Side-chain choice in a nanobody directed at a bacterial cupin

A surface rich in glycine, serine and proline poses an awkward chemical problem: it offers few large side chains to grip, and much of its capacity for hydrogen bonding lies in the backbone. The site considered here, on a cupin type-2 domain-containing protein from the Terrabacteria group, combines loops of this kind with a few hydrophobic residues and with charged side chains on neighboring strands. The binder is a 120-residue nanobody. All structures and outcomes are computed, so each verdict on binding is a prediction from a modeled interface and not a measurement.

Target sequence: MTTPQIKVFRGEDHSQPDTEQTSGMSRQELAATASSWVGMVRISPGMVSGWHHQGDNDSYIYVVSGRARGEFGSGGKEHVEAGPGEVIHVPKHIVHREINPADQETLTFLVRVGLEPYVVNVDGPQG

Starting nanobody: QVQLQESGGGLVQPGGSLRLSCAASGSIDDNTTVGWYRQDPGKGRELVALINFNDRPFYAGSVKGRFTISRDNAKNTVYLEMSSLKPEDTAVYYCNAIIIEGGRVDGEFWGQGTQVTVSS

The predicted pose of the binder on its target:
Amino acid sequence: MTTPQIKVFRGEDHSQPDTEQTSGMSRQELAATASSWVGMVRISPGMVSGWHHQGDNDSYIYVVSGRARGEFGSGGKEHVEAGPGEVIHVPKHIVHREINPADQETLTFLVRVGLEPYVVNVDGPQG
Amino acid sequence: QVQLQESGGGLVQPGGSLRLSCAASGSIDDNTTVGWYRQDPGKGRELVALINFNDRPFYAGSVKGRFTISRDNAKNTVYLEMSSLKPEDTAVYYCNAIIIEGGRVDGEFWGQGTQVTVSS
């Protein structure tokens, strides 16, 4: 067993690639453990994700710059929007999608807590 | 407001090409983000490609370099050119349009879907 250590994860020290699920969303991992993932997410203007949930994971999304919109709820009729300095909490199992409806890039800091699967695509919210 | 109708699906061998079309009954001009999604049996719809309201295209990593989305606003039509098709591309393909006004989502519309099957 190793003794737990306090660590600093520096973006410039990572050798590692930003990965894109699509060409309009990129993720840069900063840190990961067996049950958590922390990173930066960039969302291009006009990007709309598919409907999905994150299984047993909670997500906490801090908006660094730009604007973030989430849609959810029955028929997809509920929404939240957040700007810089604000946090969106996406609870476990909540069907939602992400949208950047603005004309500038959105930069967020994402903390995801839980185990795989991280993303489960679905047809849409219940009516 | 907007009704969407897909066409161009069918059966094709691996490595083949198809062109999907999506005709809109209303305007899909420069305030509309349009796109294509696909759905595998037993799974939810997955984004394949979209063109945002500034005519910038975006692609899922799995299709980048093989698929090209375009639109012709004069004809109110969105196209998906698919090449180098793989069995994994087999799915029902849906056209989608999202109207954005003043930086906000104002409406969303879906087509009925068209089947694409890639098999030998």

Residues are numbered sequentially along each chain, without an antibody numbering scheme. In the starting model, the nanobody's CDR2 lies along the target's Ser23, Gly24 and Ser44 to Met47, while CDR3 meets the target's Val48, Arg97, Ile99 and Pro101. Every replacement is made in the nanobody, and each variant is compared with the parent sequence, meaning the best design so far.

The first variant, with histidine in place of Phe58 and tryptophan in place of Ile98, ranks far lower. In the parent, Phe58 of CDR2 rests against the target's Gly24, Ser44 and Met47, and Ile98 of CDR3 against its Val48. The variant yields no reliable binding pose, so its contacts are unknown. Histidine makes the ring more polar and tryptophan adds considerable bulk, and either could be responsible.

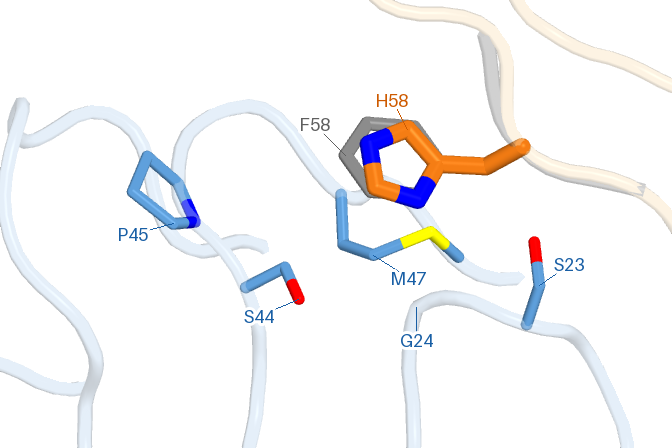
Histidine in place of Phe58, overlaid on the parent's pose near the target's Ser23, Gly24, Ser44 and Met47, with the old side chain gray, the new one orange and target residues blue. Here and below, any dashes link polar atoms that lie close in one sampled model; a bond that most other predictions lack is treated as absent in the text.

Leucine in place of Ile98, with serine in place of Gly103, is predicted to be severely damaging. No dependable pose emerges. Gly103 of CDR3 only grazes the target's Pro101 and Ala102, whereas Ile98 has a steady contact with its Val48. Leucine has the same size as isoleucine but branches farther from the backbone, so shape may matter here, although the serine cannot be excluded.

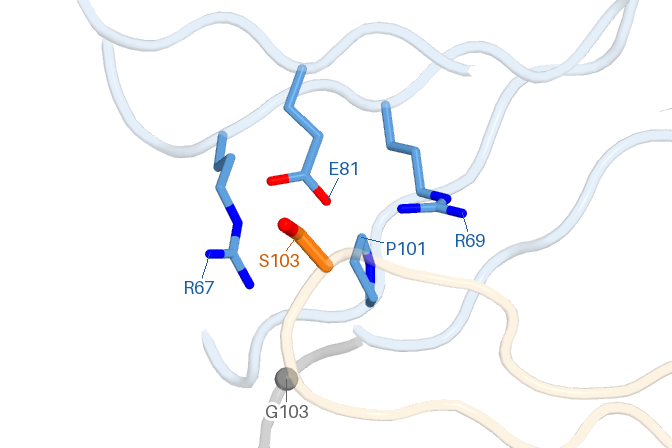
Serine in place of Gly103, overlaid on the parent's pose near the target's Arg67, Arg69, Glu81 and Pro101.

Glutamate in place of Gly103 and lysine in place of Arg104 are predicted to be tolerated, leaving the rank about the same. Glu103 lies against the target's Pro101 and Ala102 and forms a salt bridge with its Arg67. Lys104 gives up the arginine's faint contact with the target's Pro101. The new charge pair brings no net gain, perhaps because water competes well for exposed charges, and the parent is retained.

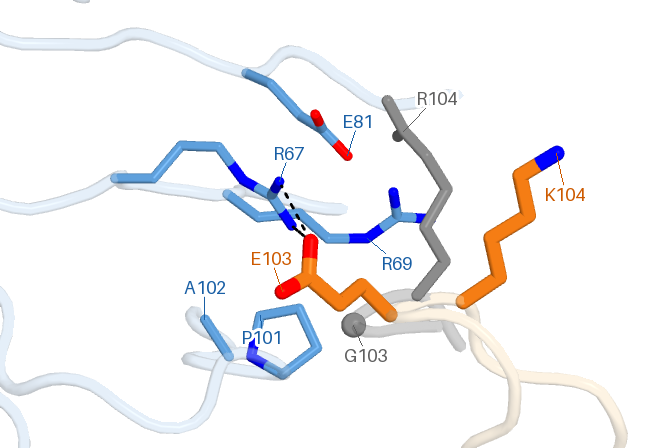
Glutamate in place of Gly103 and lysine in place of Arg104, with the target's Arg67, Arg69, Glu81, Pro101 and Ala102.

A variant with leucine in place of Val34 and aspartate in place of Gly103 ranks lower. Val34 of CDR1 has no steady contact with the target, Gly103 has only marginal ones, and the variant cannot be placed with confidence. The contacts therefore do not explain the loss, though a larger side chain at 34 might disturb the nanobody's own packing.

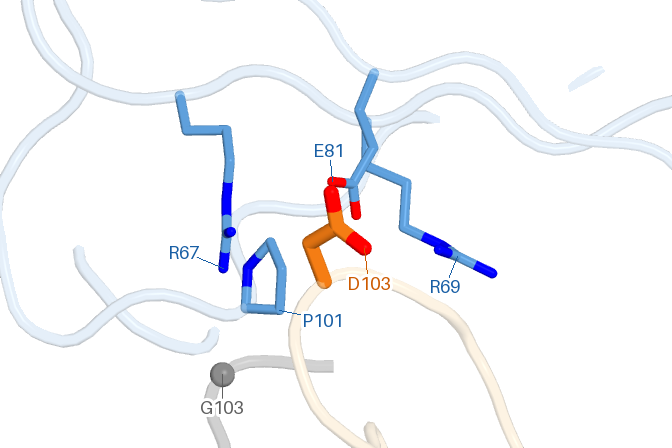
Aspartate in place of Gly103, overlaid on the parent's pose near the target's Arg67, Arg69, Glu81 and Pro101.

Threonine in place of Asn52, with asparagine in place of Arg104, is predicted to strengthen binding. Asn52 of CDR2 donates a hydrogen bond to the backbone of the target's Pro45 and touches its Gly46. Thr52 gives up that bond but fits against both residues, and the nanobody's Thr33 gains a hydrogen bond to the Gly46 backbone. Asn104 merely brushes the target's Glu81. The shorter threonine may let this target loop settle closer, although neither replacement is tested alone. Both enter the parent sequence.

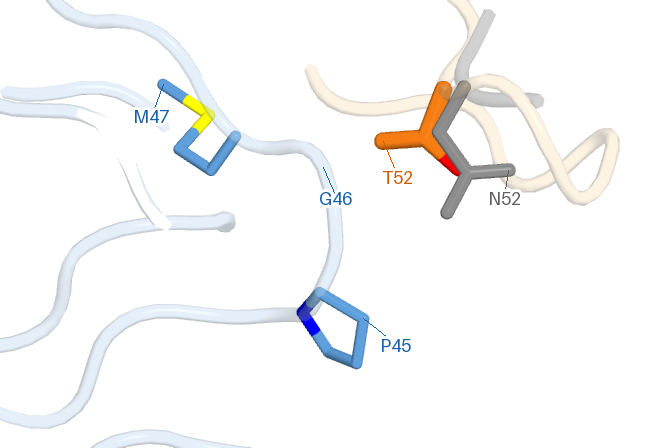
Threonine in place of Asn52, with the target's Pro45, Gly46 and Met47.

With tryptophan in place of Phe58 and leucine in place of Ile98, the rank falls sharply. Phe58 now lies against the target's Ser23, Gly24, Ser44 and Met47, and Ile98 remains on its Val48, but the variant has no credible pose. Leu98 has appeared in both this and an earlier large loss, which casts suspicion on it. The larger ring at 58 could also crowd the target's loops.

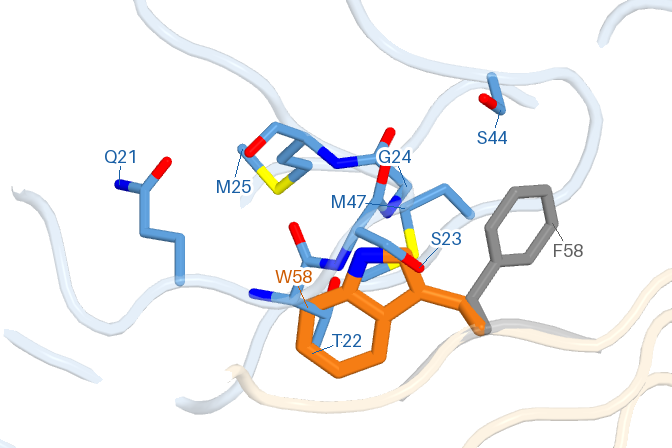
Tryptophan in place of Phe58, overlaid on the parent's pose near the target's Gln21 to Met25, Ser44 and Met47.

Serine in place of Tyr59 and valine in place of Ile98 are together predicted to be advantageous. Ser59 of CDR2 keeps the backbone-to-backbone hydrogen bond with the target's Ser23, which needs no aromatic ring, though another bond to that residue disappears. Val98 preserves the contact with the target's Val48. The nanobody's Thr33 now also reaches that valine, and its Tyr37 meets the target's Gly50. Meanwhile, the nanobody's Arg45 loses a backbone bond to the target's Val122, and Thr52 slips off the target's Pro45. Smaller side chains plausibly allow the surfaces to reseat, and both are carried forward.

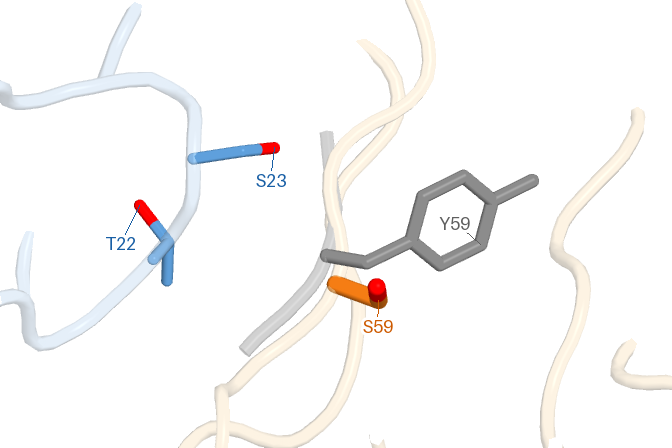
Serine in place of Tyr59, with the target's Thr22 and Ser23.

Tyrosine in place of Ile100, combined with glutamate in place of Val105, is predicted to weaken binding greatly. In the parent's CDR3, Ile100 touches the target's Pro101, and Val105 its Arg69 and Ile99. No trustworthy pose is obtained for the variant. A bulky ring or a charge may be a poor substitute at these largely nonpolar contacts.

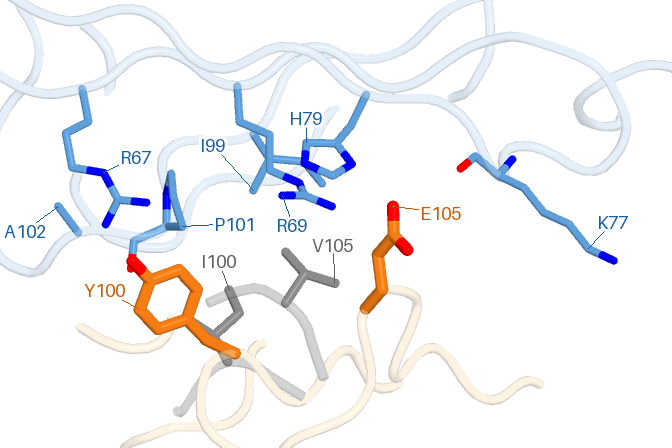
Tyrosine in place of Ile100 and glutamate in place of Val105, overlaid on the parent's pose near the target's Arg67, Arg69, Ile99 and Pro101.

The variant with phenylalanine in place of Thr33 and leucine in place of Phe53 ranks much lower. Thr33 of CDR1 both hydrogen-bonds to the backbone of the target's Gly46 and touches its Val48, while Phe53 of CDR2 spans the target's Gly46, Pro101 and Asp103. The variant's pose is unresolved, but phenylalanine cannot supply threonine's hydroxyl, and leucine lacks the flat face that often suits glycine and proline.

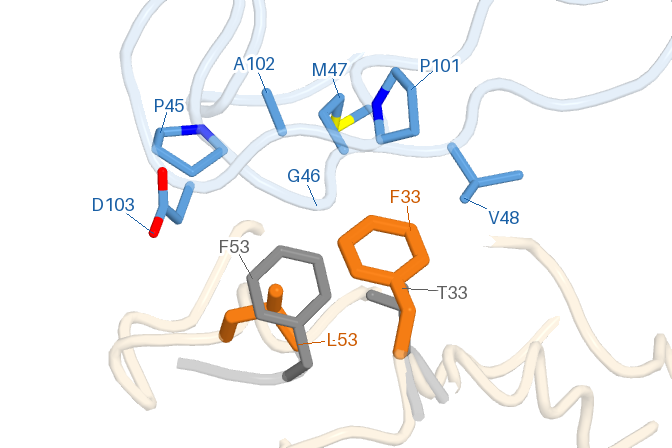
Phenylalanine in place of Thr33 and leucine in place of Phe53, overlaid on the parent's pose near the target's Gly46, Val48, Pro101 and Asp103.

Aspartate in place of Thr33 and tyrosine in place of Val98 are predicted to be highly damaging. Both original residues touch the target's Val48, and without them no convincing pose is found. Aspartate would put a charge beside this hydrophobic side chain and could not normally donate a hydrogen bond to the target's Gly46. Tyrosine may simply be too large.

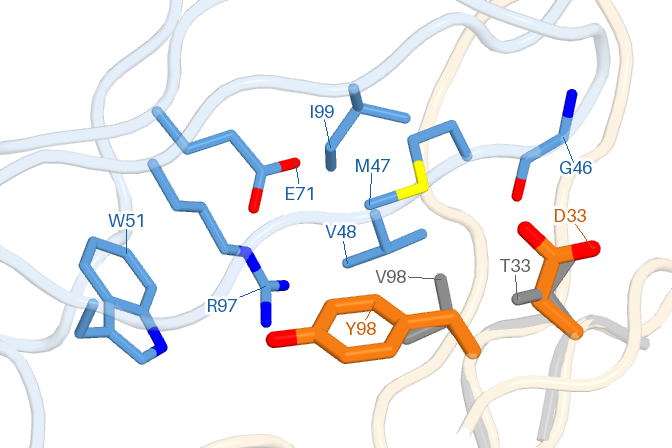
Aspartate in place of Thr33 and tyrosine in place of Val98, overlaid on the parent's pose near the target's Gly46, Met47, Val48 and Arg97.

Serine in place of Phe58, with leucine in place of Gly103, ranks higher. The ring's contacts with the target's Ser23, Gly24 and Ser44 give way to a contact with Ser23 and a hydrogen bond to the Gly24 backbone, a natural role for a small hydroxyl side chain. Leu103 trades glycine's backbone bond to the target's Arg67 for nonpolar contact with its Pro101 and Ala102. Elsewhere, the nanobody's Arg45 forms a salt bridge with the target's Asp123, Leu47 reaches the target's Ser49, and Thr52 regains the target's Pro45. The credit cannot be divided, and both replacements join the parent sequence.

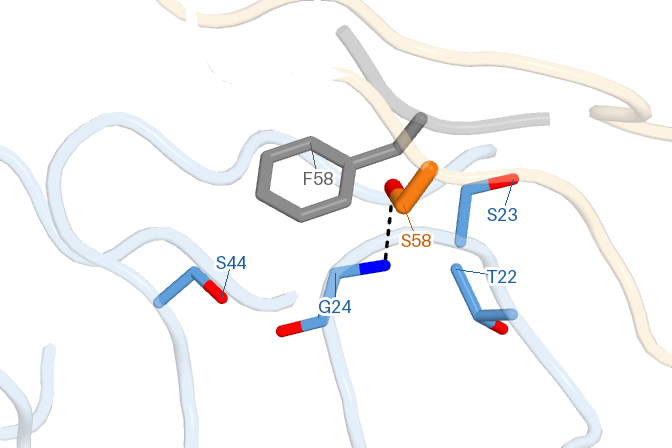
Serine in place of Phe58, with the target's Thr22, Ser23, Gly24 and Ser44.

Asparagine in place of Thr52 and tyrosine in place of Ser59, both returns to starting residues, are predicted to weaken binding substantially. Asn52 recovers its hydrogen bond to the backbone of the target's Pro45, and Tyr59 bonds through its own backbone to the target's Ser23, which Ser59 now scarcely touches. Ser58 also gains a bond to Ser23. However, the nanobody's Thr33 loses the target's Val48, Leu47 loses its Ser49, and Phe53 shifts from its Pro101 to Ala102. The added hydrogen bonds apparently fail to compensate for a poorer fit across the interface.

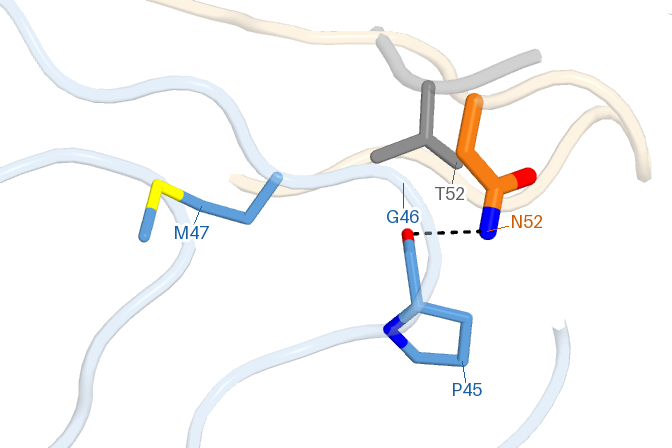
Asparagine in place of Thr52, with the target's Pro45, Gly46 and Met47.

A steep drop in rank follows from glutamate in place of Leu50 and isoleucine in place of Thr52. Leu50 of CDR2 lies against the target's Ser23 and Met47, and Thr52 against its Pro45 and Gly46. The variant gives no reliable pose. Burying a carboxylate beside methionine is likely to be costly, and isoleucine may overfill the space at 52.

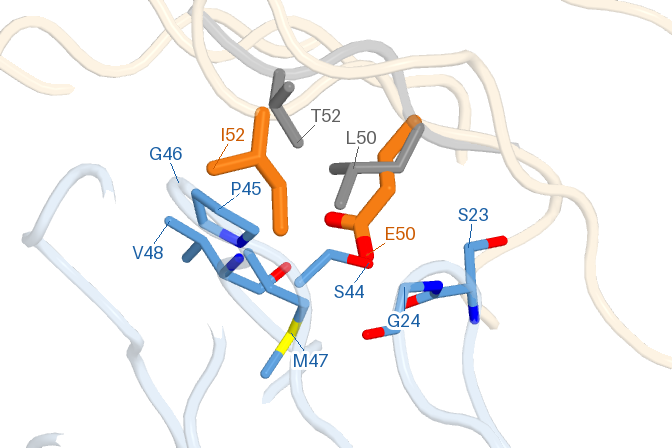
Glutamate in place of Leu50 and isoleucine in place of Thr52, overlaid on the parent's pose near the target's Ser23, Pro45, Gly46 and Met47.

Phenylalanine in place of Asp29 and lysine in place of Arg56 leave predicted binding essentially unchanged. Position 29 in CDR1 has no steady target contact with either side chain, and Lys56 in CDR2 loses only a glancing contact with the target's Pro45. The salt bridge from the nanobody's Arg45 to the target's Asp123 also disappears without evident cost. Both positions seem peripheral, and the parent stands.

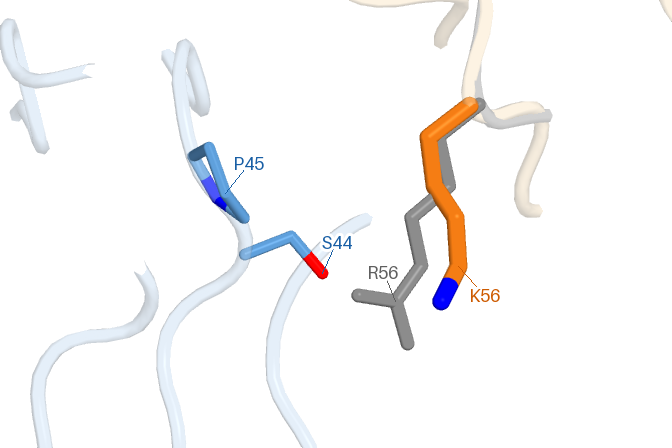
Lysine in place of Arg56, with the target's Ser44 and Pro45.

Alanine in place of Thr52, with glutamine in place of Leu103, is predicted to be tolerated but brings no clear gain. Ala52 keeps the contact with the target's Gly46 and loses Pro45. Gln103 stays against the target's Pro101, leaves Ala102, and hydrogen-bonds to Arg67 and, through its backbone, to Arg69. The nanobody's Leu50 also reaches the target's Val48. This suggests that smallness matters more than a hydroxyl at 52, and that 103 can use either polar or nonpolar contacts. Neither replacement is kept.

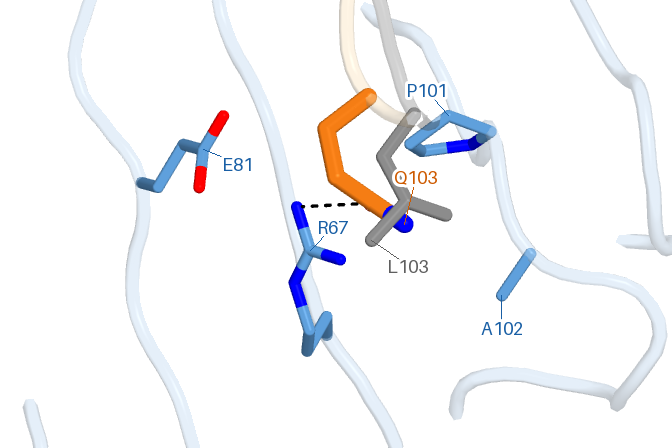
Glutamine in place of Leu103, with the target's Arg67, Glu81, Pro101 and Ala102.

Glutamine in place of Thr52, with tyrosine in place of Val105, ranks far lower. Thr52 sits against the target's Pro45 and Gly46, whereas Val105 now only skims its Glu71, Arg97 and Ile99. The variant cannot be positioned reliably. Crowding at 52 would agree with the other variants at that position, but the tyrosine may contribute as well.

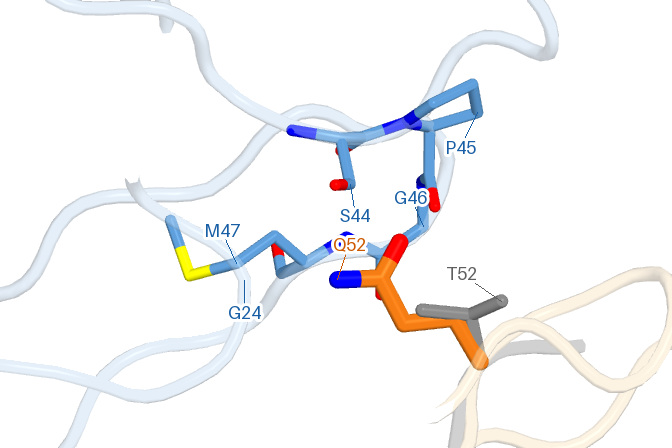
Glutamine in place of Thr52, overlaid on the parent's pose near the target's Gly24 and Ser44 to Met47.

The best design overall is thus the parent sequence carrying Thr52, Ser58, Ser59, Val98, Leu103 and Asn104. It ranks far higher than the starting nanobody, and its interface is modeled with confidence.

Final nanobody: QVQLQESGGGLVQPGGSLRLSCAASGSIDDNTTVGWYRQDPGKGRELVALITFNDRPSSAGSVKGRFTISRDNAKNTVYLEMSSLKPEDTAVYYCNAVIIEGLNVDGEFWGQGTQVTVSS

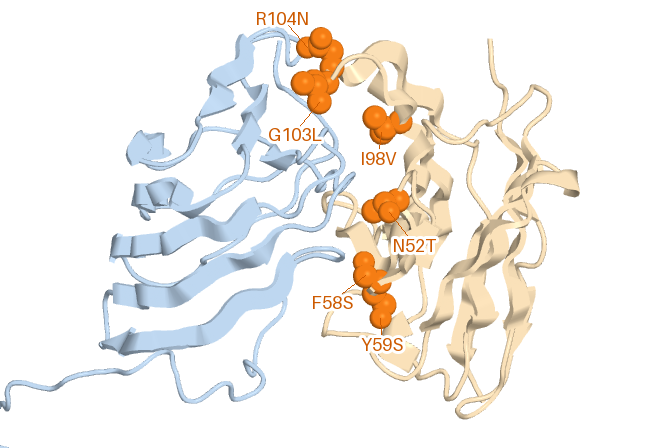
The whole final complex, with the target pale blue, the nanobody pale orange and the side chains that differ from the start as orange spheres.

The predictions favor a binder that meets this target's loops with compact side chains. The target's Pro45 to Val48 segment is best served by threonine at binder position 33, a small residue such as threonine or alanine at 52, leucine at 50 and a beta-branched residue, preferably valine, at 98. The target's Glu20 to Gly24 loop takes hydrogen bonds from Ser58 and from the binder's backbone at 48, 60 and 61, with serine favored at 59. The target's Pro101 is covered by the binder's Phe53, Ile100 and Leu103, although glutamine also serves at 103. Polar contacts complete the interface: the binder's Gln39 and Arg45 meet the target's Asp123, Asn104 meets its Arg69, and Glu108 its Arg97.

Because the replacements come in pairs, these preferences remain inferences. The predictions argue against side chains larger than threonine at 52, leucine or aromatic rings at 98, histidine or tryptophan at 58, and added bulk or negative charge among the contacts at 33, 50, 100 and 105. They favor close fit across the whole site over any single extra hydrogen bond or salt bridge.